# Editing a nanobody against a Legionella conjugative transfer protein

A lysine projects from a helix of the target, a Legionella conjugative transfer protein, into a cluster of acidic, polar and aromatic side chains on the starting binder, a 118-residue nanobody. All structures and outcomes here are computed predictions, not laboratory measurements.

Target sequence: MKGYTGVVFALLFSTGFVYSANAHWLTNLIATREGAAVGLRVKAADKKNGFFSAHGFILFYASTCPHCHQFAPVLKRWCERHHAQVLPLSFDNHALPDFPDFSSATTEWVNAAFQGLAIQYPALFILNFKTQTLYPVGFGAMTESELNARMASLMPKIIAHERGESRP

Starting nanobody: QVKLEESGGGLVQAGGSLRLSCAASGSISSLDGMGWFRQAPGKEREFVADIRLSDGKTYYADSVKGRFTIYRDNYKNTVYLQMNSLKPEDTAVYYCNAEDYETFEEYWGQGTQVTVSS

Computed backbone of the complex, before any changes:
């Protein structure tokens, strides 16, 4: 039950997604060079895909996890249909077949996402690129119909929440 | 293991008011988001309003903002939707929805019919 002693790391993300946390301690400093480019892409986004021009998925996984292998193709197909981006975060620094490009699930990512809850994988979150807010989607291997249903209820809630939070 | 029980639906004339209630029971200690969706015949289910039980923040769909108010009781196990200035387009089955912040599970009530006559 031992945390790391001062292991320091900076990660670069290649997709315009930035590794991020809840607002106050994992700073926009990691959001860095890619965050401004993401904001500009919002203006060019297909209107029917407006949600995913400002949001993307964060997937926590381990390559040895059977449920992660079961879920990955479901998520990949879903993201292709909805033009959503995924940042796969590996606990064991190995890829899943469906997600050959990945980044490490750093302590900063884990703390931002799980916030003291038990770590489970696969775990899926929605990231707002601008605010760096993480919204939990679900744990475990959701089926396609479960993912569809969850996203249908979650997306309008996120939209309403973000309009409420942006008020002067 | 959460049960949601709606009540308060009915028939009302345009311009009238109704109050919906949703009582949560069971393993409710980790619930945080509770609120309402609605579904009119032939349409997809749409978001109406939500309240975060931990701090009382409220969120509304644009179509109901200013007319509907969501609030919770002092015990945080019941939420209400006060619906004022009702219009025929508010006619739908209204479903209570709740989220558990530890498991990310969603729960749904059975729905209560609201009918607004012109």
């Amino acid at each position: 039950m031992k945390g790391y002693t001062g292991v320091v790391f900076a990660l670069l993300f290649s997709t315009g997604f930035v590794y991020s946390a809840n607002a106050h301690w994992l700073t926009n400093l990691i959001a860095t060079r890619e965050g401004a480019a993401v904001g500009l892409r919002v203006k060019a986004a297909d209107k029917k895909n407006g949600f995913f021009s400002a949001h993307g998925f964060i997937l926590f996984y381990a390559s040895t996890c059977p449920h992660c292998h079961q879920f990955a193709p479901v998520l990949k197909r879903w993201c292709e249909r909805h033009h959503a981006q995924v940042l796969p975060l590996s606990f064991d620094n190995h890829a899943l077949p469906d997600f050959p490009d990945f980044s490490s699930a750093t302590t900063e990512w884990v703390n931002a996402a799980f916030q003291g809850l038990a770590i489970q994988y696969p775990a899926l979150f929605i990231l707002n690129f601008k605010t760096q807010t993480l919204y939990p989607v679900g744990f475990g291997a959701m089926t396609e119909s479960e993912l569809n249903a969850r996203m249908a209820s979650l997306m309008p809630k996120i939209i309403a929440h973000e309009r409420g939070e942006s008020r002067p | 293991q959460v049960k949601l029980e709606e009540s308060g639906g009915g028939l009302v004339q345009a311009g009238g008011s109704l109050r919906l209630s949703c009582a949560a029971s069971g393993s409710i200690s980790s619930l945080d988001g509770m609120g309402w969706f609605r579904q009119a015949p032939g349409k997809e289910r749409e978001f109406v309003a939500d309240i975060r039980l931990s701090d009382g923040k409220t969120y509304y769909a644009d179509s109901v903002k200013g007319r509907f108010t969501i609030y919770r009781d002092n015990y945080k196990n019941t939420v209400y939707l006060q619906m004022n200035s009702l219009k025929p387009e508010d006619t739908a089955v209204y479903y209570c929805n709740a989220e558990d912040y530890e498991t990310f599970e969603e729960y749904w009530g059975q729905g209560t019919q609201v009918t607004v006559s012109s």

With each chain numbered sequentially, that lysine is target K157. The binder's framework residues F37, F47 and W108 lie along its helix, while the third complementarity-determining region (CDR3) reaches target R150, K157 and the strand from P136 to F139.

## Trial 1: Y59R

In the Y59R variant, the binder's predicted hold on the target is far weaker. Binder Y59, in CDR2, rests against target A160 and H161, whereas the variant cannot be placed reliably. An aromatic ring probably suits this patch better than a flexible, positively charged side chain.

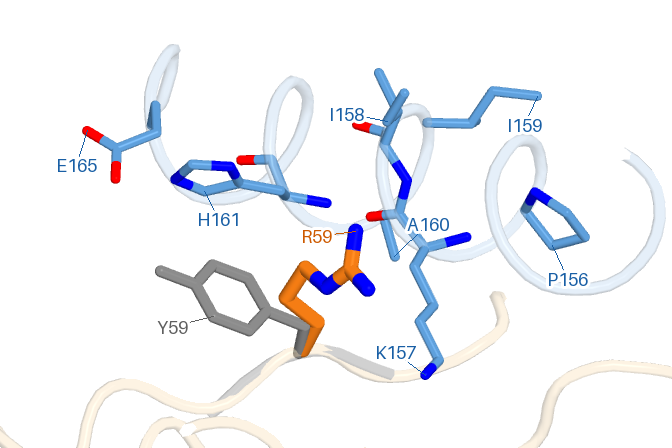
Y59R on the earlier pose, with the old side chain gray, the new one orange and target residues, including A160 and H161, blue. Each close-up shows one of several predicted models, with close polar atoms joined by dashes; a bond that most other predictions lack is treated as absent in the text.

## Trial 2: F104W

Relative to the best design so far, F104W makes the modelled interaction neither clearly stronger nor weaker. The pose shifts, but either CDR3 ring lies against target F125 and P136 through F139. The extra bulk seems to add nothing, and F104 stays.

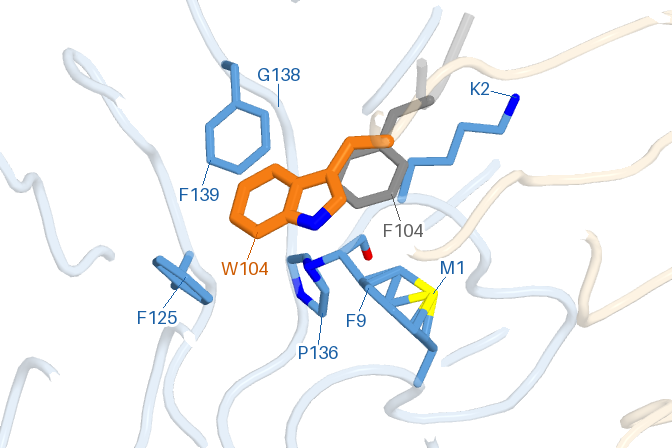
F104W with target F125, P136, G138 and F139.

## Trial 3: E102L

Carrying E102L, the binder is expected to attach less firmly. In CDR3, E102 leans on target L117; the leucine, in a different pose, only grazes target T133 through P136. A hydrophobic replacement might seem suited to L117, yet it does not preserve that contact.

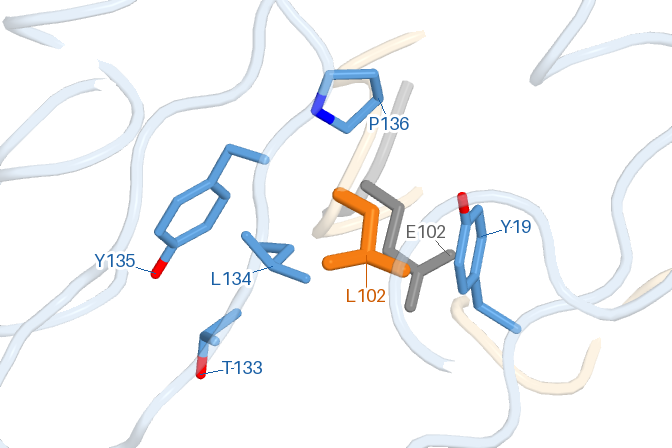
E102L near target T133 through P136, with the old binder laid onto the new pose.

## Trial 4: E106T

With E106T, the modelled complex appears far less stable than the best design so far. Binder E106, in CDR3, forms salt bridges with target R150 and K157 and a hydrogen bond to S153. The variant has no dependable pose, plausibly because a short, neutral threonine cannot replace those salt bridges.

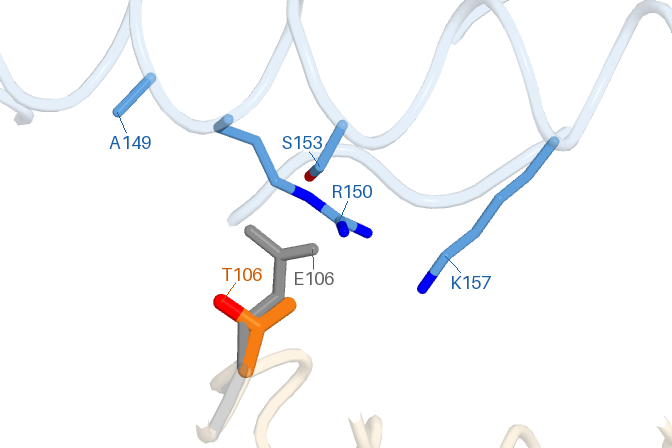
E106T on the earlier pose, with target R150, S153 and K157.

## Trial 5: E99I/E106D

After E99I/E106D, the binder shows a large predicted loss in affinity. Both CDR3 glutamates pair with target R150 and K157, and no convincing arrangement emerges once they change. Isoleucine removes a charge while aspartate shortens a side chain, and this trial cannot separate their effects.

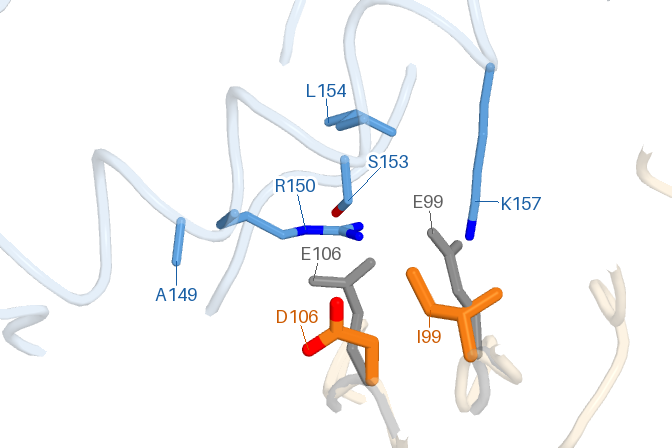
E99I/E106D on the earlier pose, with target R150, S153, L154 and K157.

## Trial 6: D32K

With D32K, predicted affinity improves over the best design so far. Binder D32, in CDR1, has no consistent partner, and the lysine only brushes target P136. So faint a contact does not explain the gain. D32K is carried forward.

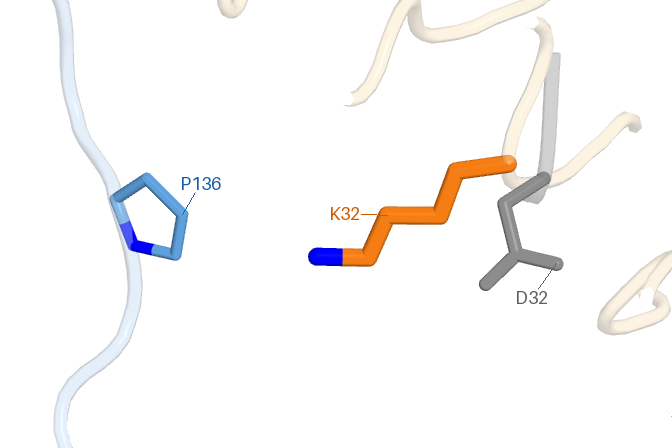
D32K with target P136.

## Trial 7: E102W/F104E

In the E102W/F104E variant, the binder's computed hold is much weaker. Beforehand, binder E102 skims target L117 and F139, and F104 covers target F125, P136, G138 and F139; afterwards, the pose is uncertain. A carboxylate on this nonpolar patch may be costly, although the bulky tryptophan could also be responsible.

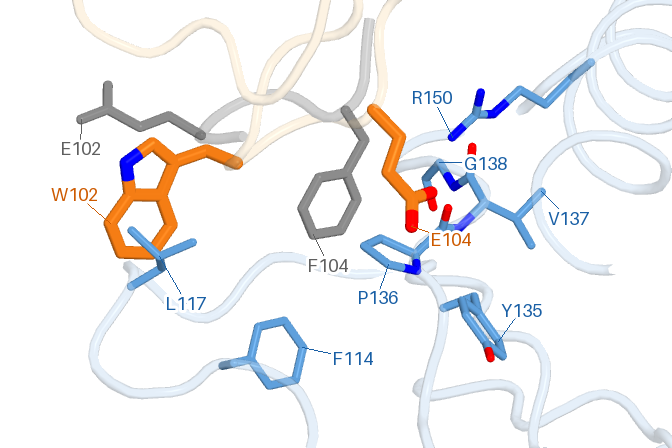
E102W/F104E on the earlier pose, with target L117 and Y135 through G138.

## Trial 8: R52S

Relative to the best design so far, R52S leaves the predicted interaction about as strong. Binder R52, in CDR2, lightly contacts target H161 and E165. Serine makes no lasting contact and the pose shifts, suggesting that the arginine contributes little here. The edit is not kept.

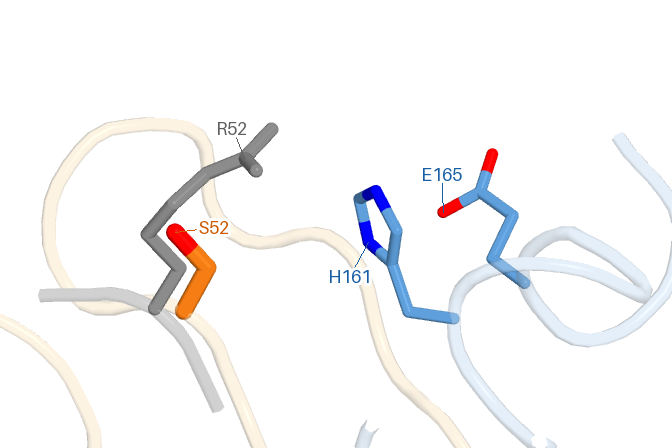
R52S with target H161 and E165.

## Trial 9: E106T

Carrying E106T, now alongside D32K, the binder is predicted to attach far less firmly. The glutamate's links to target R150, S153 and K157 again give way to an unresolved pose, so D32K apparently cannot compensate.

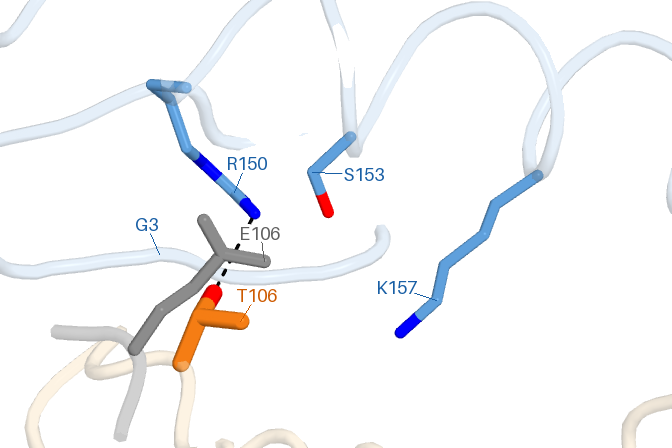
E106T with target R150, S153 and K157.

## Trial 10: N97K/T103M

With N97K/T103M, the computed complex appears much less stable than the best design so far. In CDR3, N97 hydrogen-bonds to target K157 and T103 just reaches target F139. The variant finds no well-defined position. Repulsion between the new lysine and target K157 is plausible, but a role for the methionine cannot be excluded.

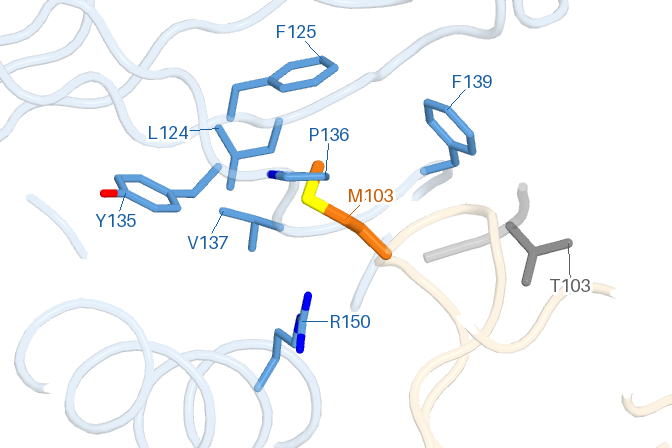
T103M on the earlier pose, with target F125, P136, V137 and F139.

## Trial 11: D100N/E105K

After D100N/E105K, the binder shows a predicted gain in affinity. Neither CDR3 position contacts the target steadily, before or after. Elsewhere, binder D50 gains a hydrogen bond to target H161, while F104 loses contact with target F125 and G138. The benefit may be indirect, through loop shape or overall charge, and cannot be assigned to either edit. Both are carried forward with D32K.

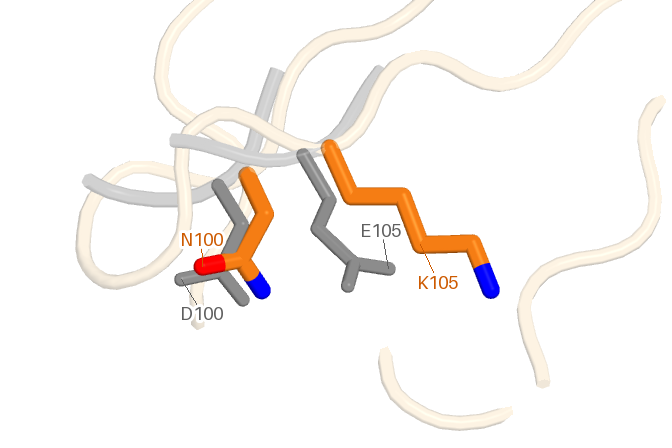
D100N/E105K, with no target residue near enough to be drawn.

## Trial 12: E99R/F104L

With E99R/F104L, predicted affinity is greatly diminished versus the best design so far. Binder E99 bridges to target R150 and K157, and F104 sits against target L117, P136 and F139; the variant yields no trustworthy pose. Arginine would face positive neighbours, a likely penalty, though the leucine's share is unknown.

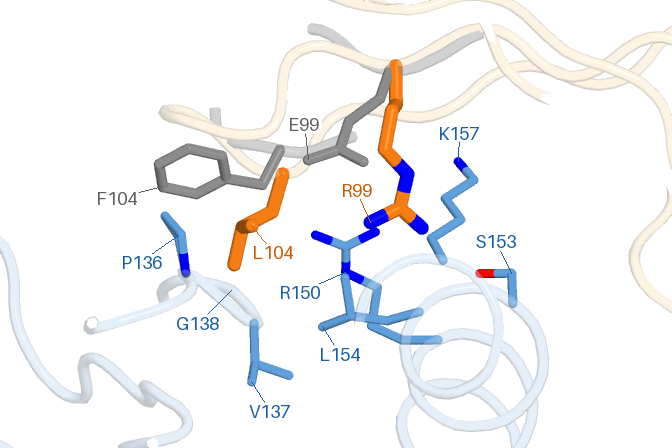
E99R/F104L on the earlier pose, with target P136 through G138, R150 and K157.

## Trial 13: N97S

In the N97S variant, the binder's predicted hold is weaker. The asparagine's hydrogen bond to target K157 becomes a marginal contact. Serine is also polar, but is probably too short to reach the lysine well.

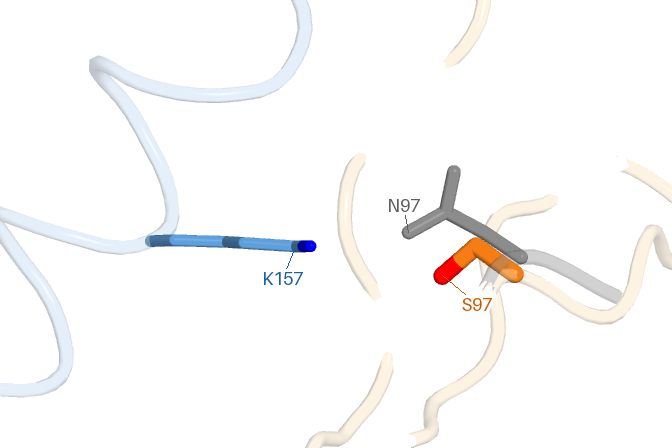
N97S with target K157.

## Trial 14: E106D

Relative to the best design so far, E106D leaves the modelled interaction about equally strong. Aspartate keeps the salt bridges to target R150 and K157 and the hydrogen bond to S153. Among other adjustments, binder Y59 replaces D50 in hydrogen bonding to target H161.

Given the threonine results, charge seems to matter more than length here. This also points to E99I as the likelier cause of the loss in trial 5, although the background differs. E106 stays.

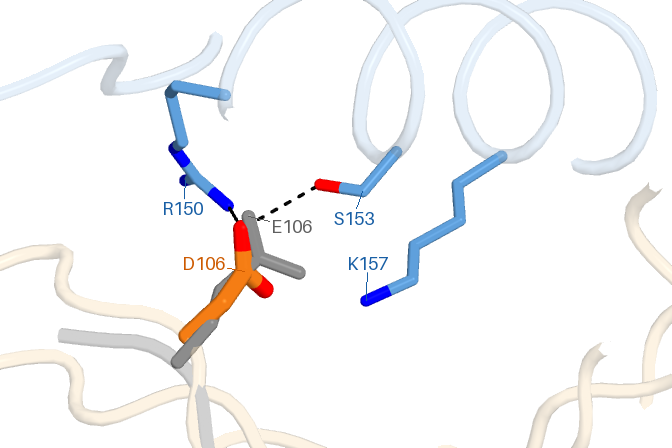
E106D with target R150, S153 and K157.

## Trial 15: F104T

Carrying F104T, the binder is expected to attach more firmly. Phenylalanine contacts target L117, P136 and F139, whereas threonine lies along the strand from P136 through F139. Since tryptophan brought no gain earlier, a close fit may count for more than ring area. F104T is kept.

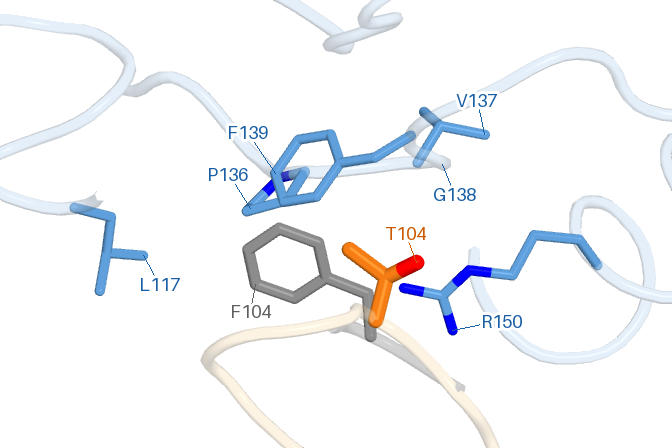
F104T with target L117, P136 through F139 and R150.

## The final design

The best design overall carries D32K/D100N/F104T/E105K. It is predicted to bind far better than the starting nanobody, and its interface is modelled with confidence.

Final sequence: QVKLEESGGGLVQAGGSLRLSCAASGSISSLKGMGWFRQAPGKEREFVADIRLSDGKTYYADSVKGRFTIYRDNYKNTVYLQMNSLKPEDTAVYYCNAENYETTKEYWGQGTQVTVSS

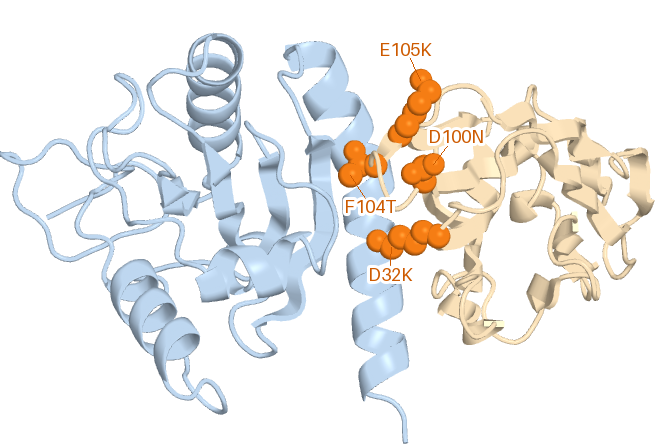
The final complex, with the target pale blue, the binder pale orange and side chains that differ from the start as orange spheres.

## What this target wants from a binder

The predictions favor acidic side chains at binder positions 99 and 106, facing target R150 and K157, with either glutamate or aspartate serving at 106. Asparagine at 97 adds a hydrogen bond to the same lysine. Binder aromatics F37, F47, Y59 and W108 cover the helix, although only Y59 is tested. Farther along, binder R52 and K57 pair with target E165, and binder D62 with target R163.

Against the target strand, threonine is favored over phenylalanine at binder position 104. Replacing acids outside the direct interface, as in D32K and D100N/E105K, also helps in the predictions, for reasons the contacts leave unclear.

The predictions argue against arginine at binder position 59, serine at 97, leucine at 102 and threonine at 106. On the less certain evidence of paired edits, they also discourage losing the acid at 99, placing a positive charge at 97 or 99, and putting an acid at 104.